A leucine on a loop of phosphoribosylglycinamide formyltransferase from Staphylococcus epidermidis was the landmark of this site, with both helices of a 68-residue minibinder resting against it. All structures and binding effects described here are model predictions, not experimental findings.

Target sequence: MTNIAIFASGSGSNFENIVKHIQTGQLSGINVTALYTDNEGVPCIDRAKNLNIPIHINKPKDFSSKSLYEQHLLKLLSSEEVQWIVLAGYMRLVGQDLLQAYEGRILNIHPSLLPKFKGLDAIGQALESGDTVTGSTVHYVDSGMDTGEIIEQQQCDIKPDDTKEQLEDRVKHLEYELYPRVIAKIIK

Starting binder: MNRPLSQKNKEEFDEFVEEFLKDVGRFLKSFKEAKEKGELGKKKIELEQQIDHLEDQLEEIVKWIKSQ

Predicted structure:
Amino acid sequence: MTNIAIFASGSGSNFENIVKHIQTGQLSGINVTALYTDNEGVPCIDRAKNLNIPIHINKPKDFSSKSLYEQHLLKLLSSEEVQWIVLAGYMRLVGQDLLQAYEGRILNIHPSLLPKFKGLDAIGQALESGDTVTGSTVHYVDSGMDTGEIIEQQQCDIKPDDTKEQLEDRVKHLEYELYPRVIAKIIK
Amino acid sequence: MNRPLSQKNKEEFDEFVEEFLKDVGRFLKSFKEAKEKGELGKKKIELEQQIDHLEDQLEEIVKWIKSQ
Repeated sequence: MTNIAIFASGSGSNFENIVKHIQTGQLSGINVTALYTDNEGVPCIDRAKNLNIPIHINKPKDFSSKSLYEQHLLKLLSSEEVQWIVLAGYMRLVGQDLLQAYEGRILNIHPSLLPKFKGLDAIGQALESGDTVTGSTVHYVDSGMDTGEIIEQQQCDIKPDDTKEQLEDRVKHLEYELYPRVIAKIIK
Repeated sequence: MNRPLSQKNKEEFDEFVEEFLKDVGRFLKSFKEAKEKGELGKKKIELEQQIDHLEDQLEEIVKWIKSQ
């Protein structure tokens, strides 16, 4: 049984999907100790409550530095014997304290076929690109110079008449397959 | 999600700053679109999270400059 913490800043749809895969037996050997969020009043909190997952709410603004914020998170993570951090719509940059403590054990998902469409609004970038495909990427978050090592990608079509919402939904649904599959493969 | 800057690599710093500037542009475009569609309330959480991300990027740039 491997303990993971899932970090989310907003919607929490991938967090919810991962937990549901665990609770239905589609993903075995994984225990989610808690949702870690940096915001109050966001939907991922409601999802965690509905799924009976413990919640840690810690706002970086309440700390005098990023290091103090991350040291507080590390105390919680250590007390729960968390082995992996799974980022699922976490909008804060991962700082040195988390990176050093969890080097090689932090996963992230980004809604593009990296290295394409890095940064904010990857869905909007893809729509404006003229490309006919996009997708999602699961990768390590590490102390390296570039985007962390890519583990797996999955693509989907960009259709000529797609709105941003339609493409976002299509990418989200492929992430619901991709992230649990990568977690099962990597976290053992 | 991005990682913090290396304190000693100017090429990495230049790339980080360039990505920050692109992200500022992407935020401003998202904000303008939401305003034009009358969706600022609906998009408030998303836009605030983008601002939080930008603030983190800026903090890394400031730290890098101060460490030189």

At the outset, binder D23, R26, Q50, H53 and L54 surrounded that leucine, target L120. The second helix also crossed target M91, R92 and L93, while the N-terminal loop reached toward target S143. Each step mutated the parent sequence, meaning the best design up to that point.

## Step 1: N-terminal loop and position 57

With N2→E, S6→Y and Q57→K, binding was expected to stay level with the parent sequence.

Binder N2 had made a backbone hydrogen bond with target V94. In a shifted pose, E2 bonded to target S143 but sat near the like charge of D142. Binder K57 packed against target M145, and position 6 still had no steady partner. The gains and losses may have cancelled, and the parent was kept.

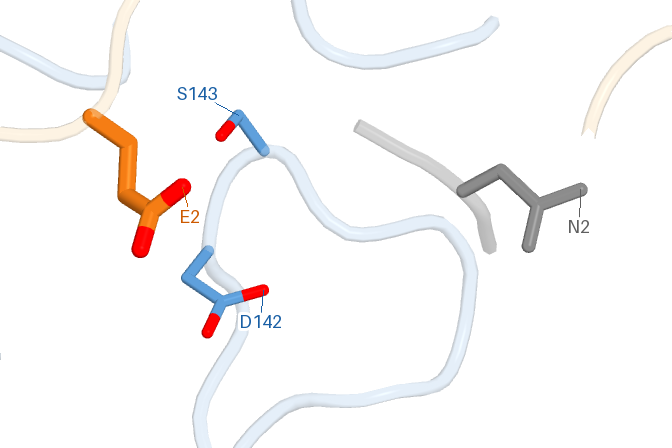
N2→E near target D142 and S143, with the old binder laid onto the new pose, the old side chain gray, the new one orange and target residues blue. Only one of the repeated predictions is pictured each time, with dashes for its possible hydrogen bonds; only those that persist from model to model count as bonds in the text.

## Step 2: Three hydrophobic side chains

Carrying M1→F, D23→V and H53→L, the binder was predicted to bind far less readily.

Binder D23 and H53 had hydrogen-bonded to the backbones of target L120 and M91, respectively. Their nonpolar replacements could only pack, valine against target L120 and leucine against L93. Binder F1 settled on target G119, and binder R26 lost two hydrogen bonds. Leaving backbone groups without polar partners plausibly contributed to the drop, though no single mutation could be blamed. All three were discarded.

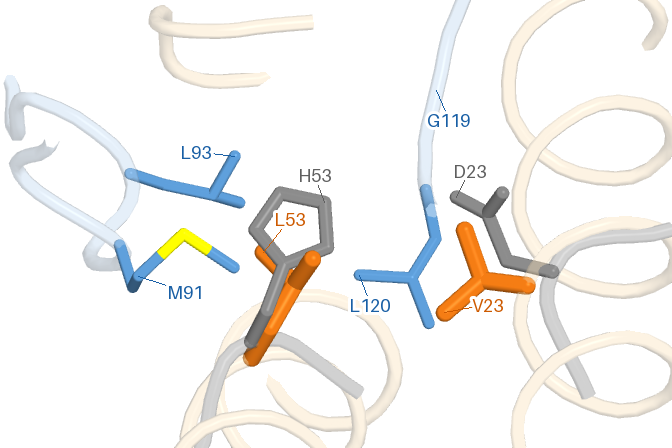
H53→L and D23→V with target M91, L93, G119 and L120.

## Step 3: Two histidines

S30→H and D52→H made little difference to predicted binding.

Binder D52 had formed a salt bridge with target R92 while lying close to the acidic D38. Histidine replaced the bridge with a hydrogen bond and removed the like-charge pairing, perhaps an even trade. Binder position 30 went from a glancing contact to no steady one. The parent stayed.

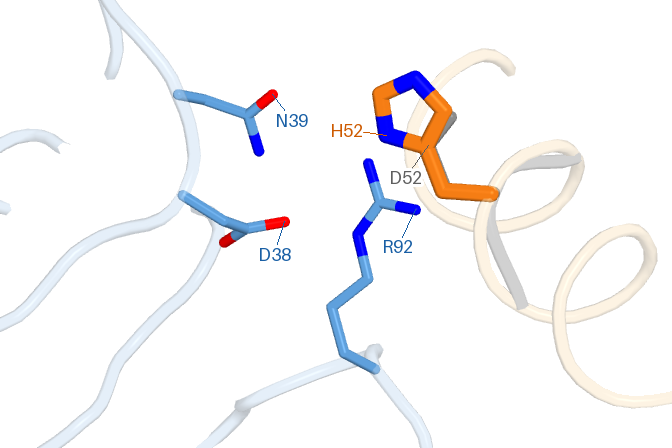
D52→H beside target D38, N39 and R92.

## Step 4: Positions 26 and 49

Introducing R26→I and Q49→N gave an improvement in predicted binding.

Binder I26 gave up arginine's hydrogen bonds to target K118 and Q125 but still packed against L120 and Q125, and binder K22 took over both bonds. Binder N49, one methylene shorter than glutamine, kept its bond to the backbone of target S9 and added one to N39. A compact hydrophobic neighbour for the leucine, a better-placed amide, or both could explain the gain. The pair entered the parent sequence.

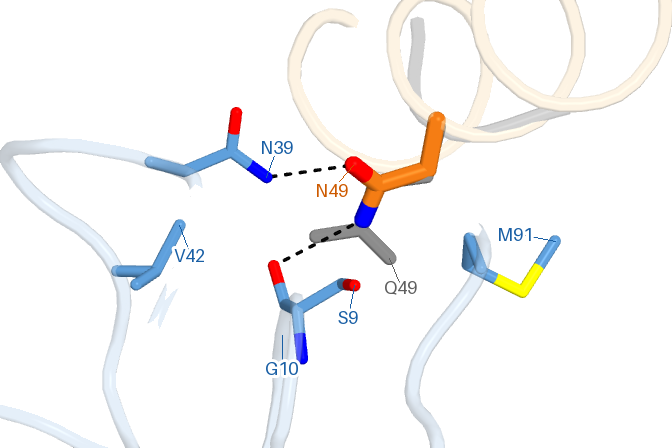
Q49→N among target S9, G10, N39, V42 and M91.

## Step 5: Three tyrosines

The prediction for M1→Y, E19→Y and K29→Y was little or no change in affinity.

Binder Y29 lost lysine's salt bridge with target E128. Binder Y19 kept contact with target K118 but not G119, and binder Y1 only brushed target L93, where methionine had packed. The salt bridge therefore looked dispensable. None of the tyrosines was retained.

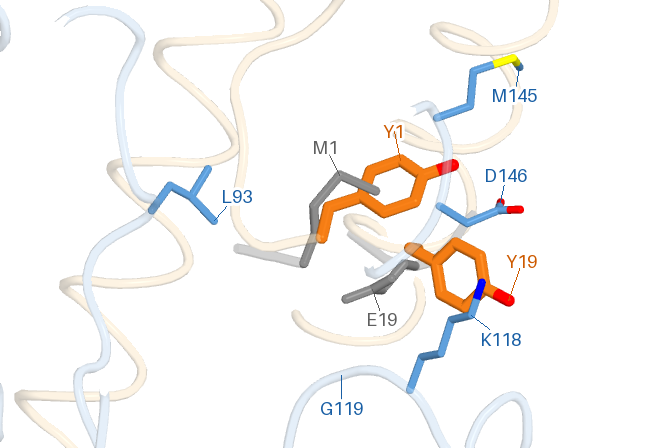
E19→Y and M1→Y with target L93, K118, G119, M145 and D146.

## Step 6: Positions 1, 15 and 52

With M1→R, E15→F and D52→W, the modelled interaction was severely undermined.

Binder W52 packed against target N39 and R92 but lost the salt bridge. Binder F15 found new contacts with target M145 and D146, while binder R1 left target L93 for K118 and G119. Meanwhile, binder E19 and D23 both lost their packing on target G119. Bulky additions may have disturbed the fit, although the contacts did not clearly explain so large a loss. The parent was unchanged.

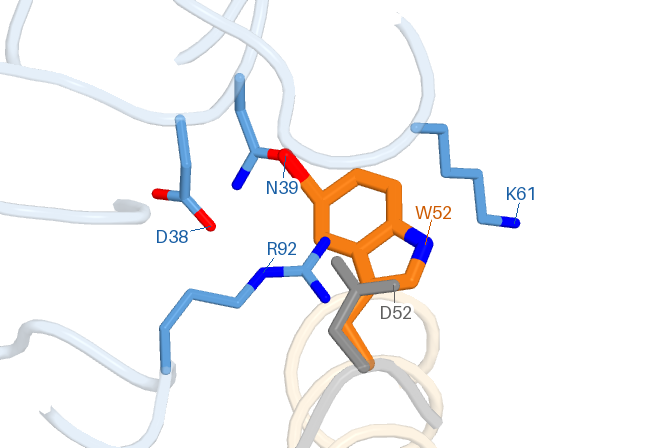
D52→W near target D38, N39, K61 and R92.

## Step 7: Along the first helix

Once E19→Q, K22→V and D23→N were in place, binding was expected to roughly match the parent sequence.

Binder N23 preserved the hydrogen bond to the backbone of target L120, which valine had lost in step 2, suggesting that this contact needed a polar group but no charge. Binder Q19 bonded to the backbone of target K118, possibly offsetting the bonds to K118 and Q125 that disappeared with binder K22. The set was not carried forward.

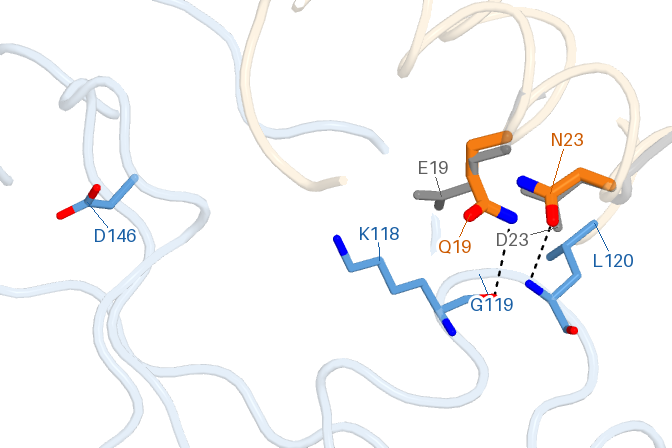
D23→N and E19→Q with target K118, G119, L120 and D146.

## Step 8: Positions 23, 52 and 53

Bearing D23→N, D52→G and H53→S, the binder was predicted to bind much as before.

Binder N23 again held the backbone of target L120. Glycine removed both the attraction to target R92 and the repulsion from D38. Serine only grazed target M91 and L120, losing histidine's hydrogen bond, so the loss of that bond alone seemed unlikely to explain step 2. The parent remained in place.

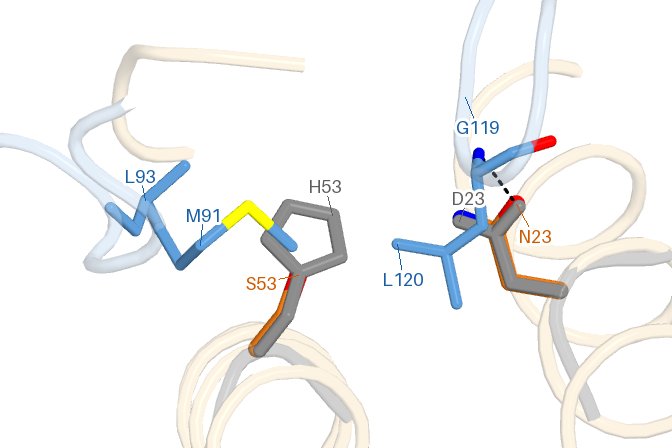
D23→N and H53→S with target M91, L93, G119 and L120.

## Step 9: Positions 19, 50 and 52

E19→Q, Q50→M and D52→G made predicted binding stronger.

The pose shifted. Binder Q19 bonded to the backbone of target K118 and reached M145, while binder G52 left the mixed charges of target D38 and R92 largely alone. Binder M50 packed on target L120 as glutamine had, but with a nonpolar side chain better matched to leucine. It was the only mutation not already seen in a neutral step, which made it a tempting explanation, but it was never tested alone. All three joined the parent sequence.

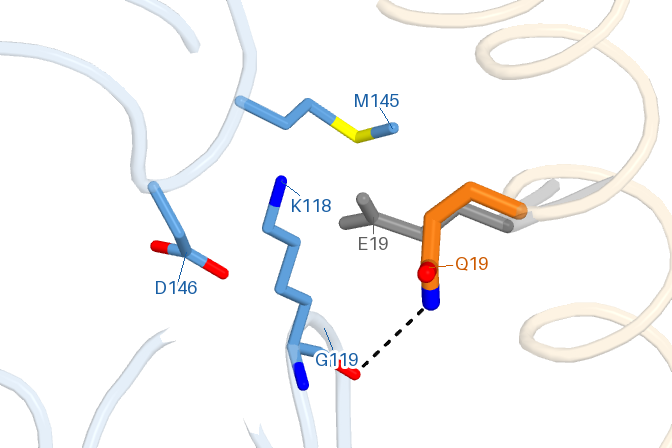
E19→Q near target K118, G119, M145 and D146.

## Step 10: Positions 4 and 23

Introducing P4→K and D23→N produced no real shift in computed binding.

Neither proline nor lysine at binder position 4 had a steady partner in this pose. Binder N23 reproduced aspartate's packing and hydrogen bond with target L120, further evidence that the two were interchangeable there. Neither mutation was kept.

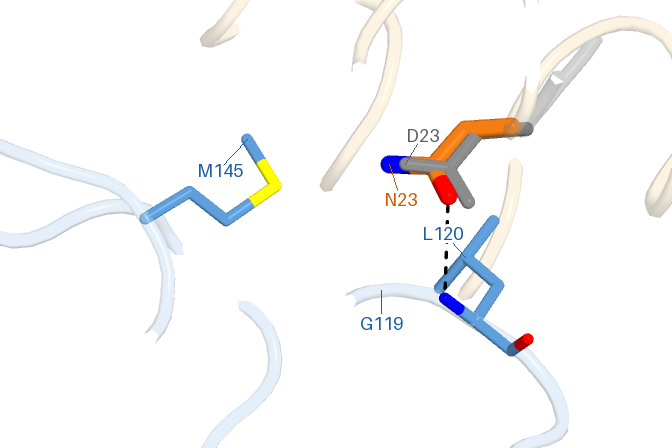
D23→N beside target G119, L120 and M145.

## Step 11: Positions 19 and 22

Q19→L and K22→V came out as likely neutral for predicted affinity.

Binder L19 still leaned on target K118 but lost the backbone hydrogen bond and the M145 contact. Binder V22 could not replace lysine's bond to target Q125. These polar contacts appeared optional, although new contacts from the N-terminal loop may have compensated. The parent stood.

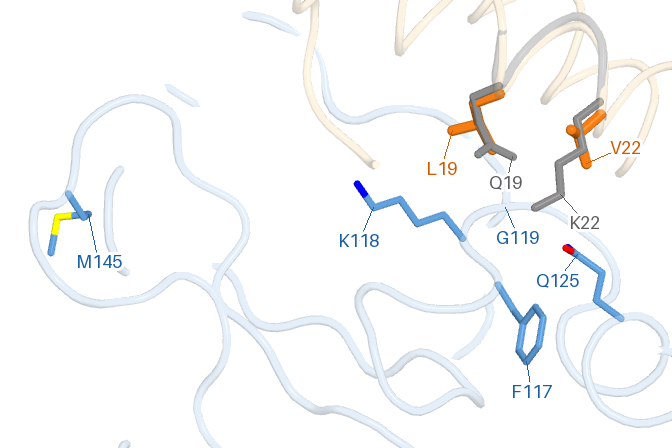
Q19→L and K22→V with target F117, K118, G119, Q125 and M145.

## Step 12: Positions 3, 57 and 67

R3→I, Q57→M and S67→A left the modelled interaction essentially undisturbed.

Binder I3 gained a hydrogen bond to target S143 through its own backbone, which did not call for isoleucine in particular. Binder M57 took glutamine's place against target M145, and position 67 stayed out of the interface. Elsewhere, binder H53 lost its bond to target M91 and its packing on L93. The mutations were set aside.

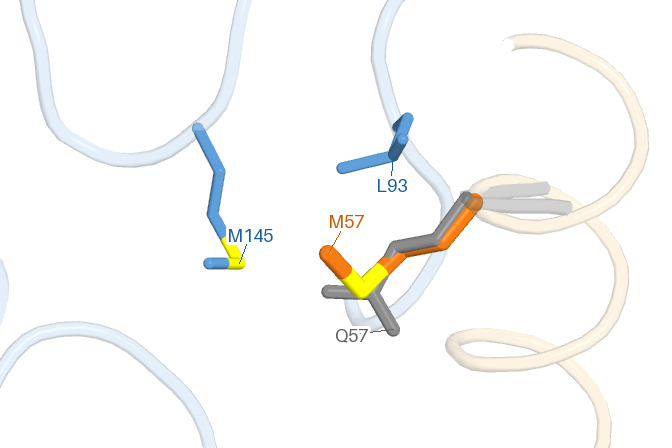
Q57→M near target L93 and M145.

## Step 13: Positions 1, 9 and 57

With M1→Q, N9→P and Q57→M, binding was expected to remain about level with the parent sequence.

Binder position 1, previously unengaged, now packed on target S143 and made a backbone hydrogen bond with G144. Binder N2 also gained bonds. Against that, binder M57 only skimmed target M145, and binder H53 again lost its hold on target M91 and L93. Position 9 had no steady contact either way. The parent was retained.

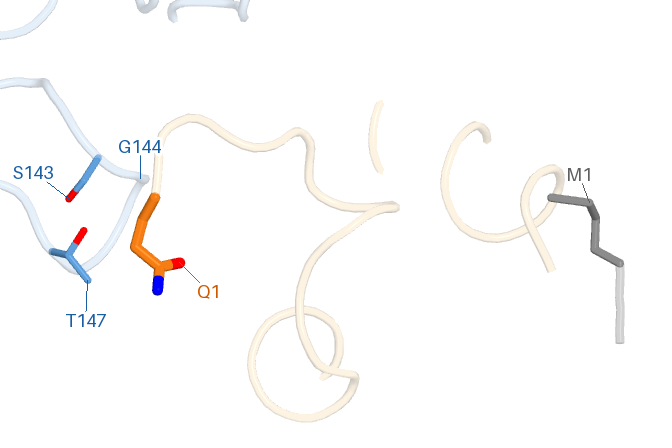
M1→Q near target S143, G144 and T147, with the old binder laid onto the new pose.

## Step 14: Positions 1, 5 and 57

Carrying M1→Q, L5→M and Q57→M, the binder was predicted to bind slightly more readily.

The backbone of binder Q1 made new hydrogen bonds with target D142 and S143, while binder N2 engaged target Q96, L99 and D142. Binder M57 maintained the packing on target M145. This variant differed from step 13 only at binder positions 5 and 9, neither in steady contact, so the small gain may have come indirectly from how the loop lay. All three mutations were adopted.

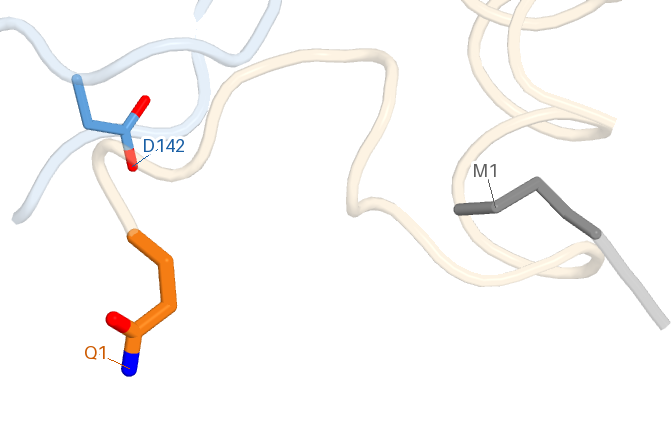
M1→Q beside target D142, with the old binder laid onto the new pose.

## Step 15: Three aromatic rings

P4→Y, H53→Y and D56→F made predicted binding weaker.

Binder D56 had formed salt bridges with target K66 and R92 and a hydrogen bond to the backbone of L93. Phenylalanine packed against all three but could supply none of that polar chemistry. Binder Y4 stayed on target Q96, and binder Y53 kept histidine's packing while adding target M91. The missing carboxylate was thus the likeliest cause, though it was not isolated. The set was rejected.

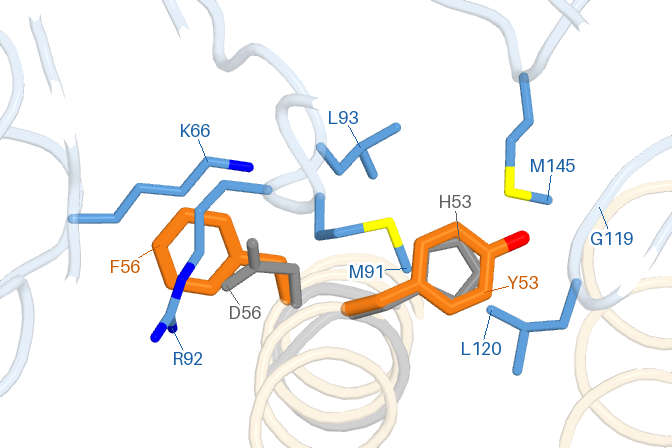
D56→F and H53→Y with target K66, M91, R92, L93, L120 and M145.

## Step 16: Positions 1, 8 and 60

Introducing Q1→Y, K8→T and E60→L brought no appreciable shift in predicted binding.

Binder positions 1 and 8 lost their hydrogen bonds around target S143, and binder L60 grazed target L93 just as glutamate had. Binder H53 regained its bond to target M91. Either the second helix compensated or the loop contacts were worth little. The parent sequence was kept.

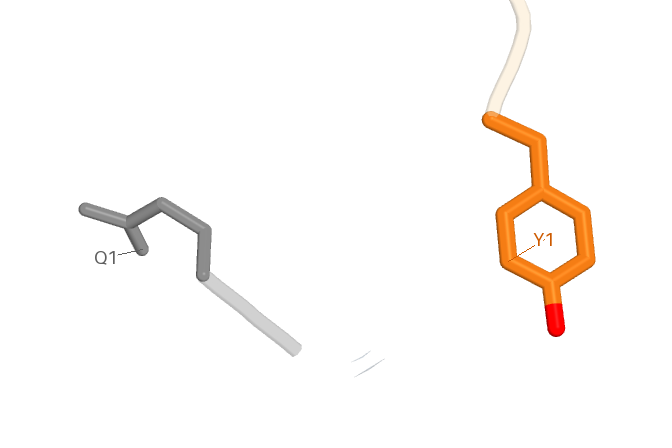
Q1→Y with the old binder laid onto the new pose and no target residue close enough to be drawn.

## The overall best design

The step 14 variant came out on top, with far better predicted binding than the start. It carried M1→Q, L5→M, E19→Q, R26→I, Q49→N, Q50→M, D52→G and Q57→M.

Final binder: QNRPMSQKNKEEFDEFVEQFLKDVGIFLKSFKEAKEKGELGKKKIELENMIGHLEDMLEEIVKWIKSQ

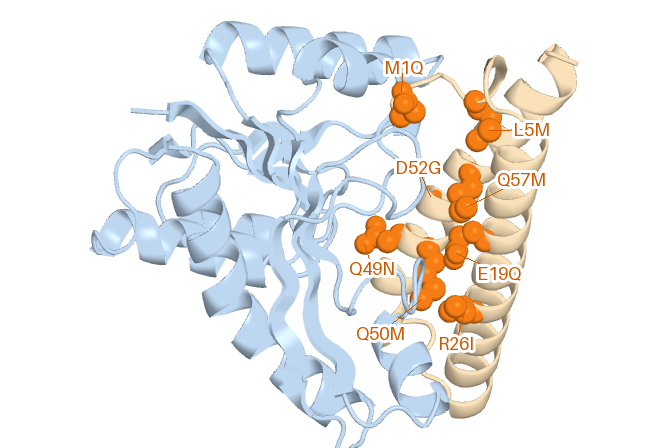
The whole final complex, with the target pale blue, the binder pale orange and side chains that differ from the start as orange spheres.

## What this target wants

The predictions favored hydrophobic packing around target L120, from binder I26 and M50, combined with a few well-placed polar groups. These were aspartate or asparagine at binder position 23 for the backbone of target L120, a short amide at 49 for target S9 and N39, and a carboxylate at 56 for target K66, R92 and the L93 backbone. Binder F16, I45, H53 and M57 supplied further packing. Because mutations always came in groups, these individual preferences remained inferences.

The models tolerated glycine at binder position 52, serine at 53, and considerable variation at 19, 22, 29 and in the N-terminal loop. They disfavored combinations that replaced the polar groups at 23 and 53 with hydrophobic ones, added bulky aromatics at 15 and 52, or exchanged the carboxylate at 56 for a ring.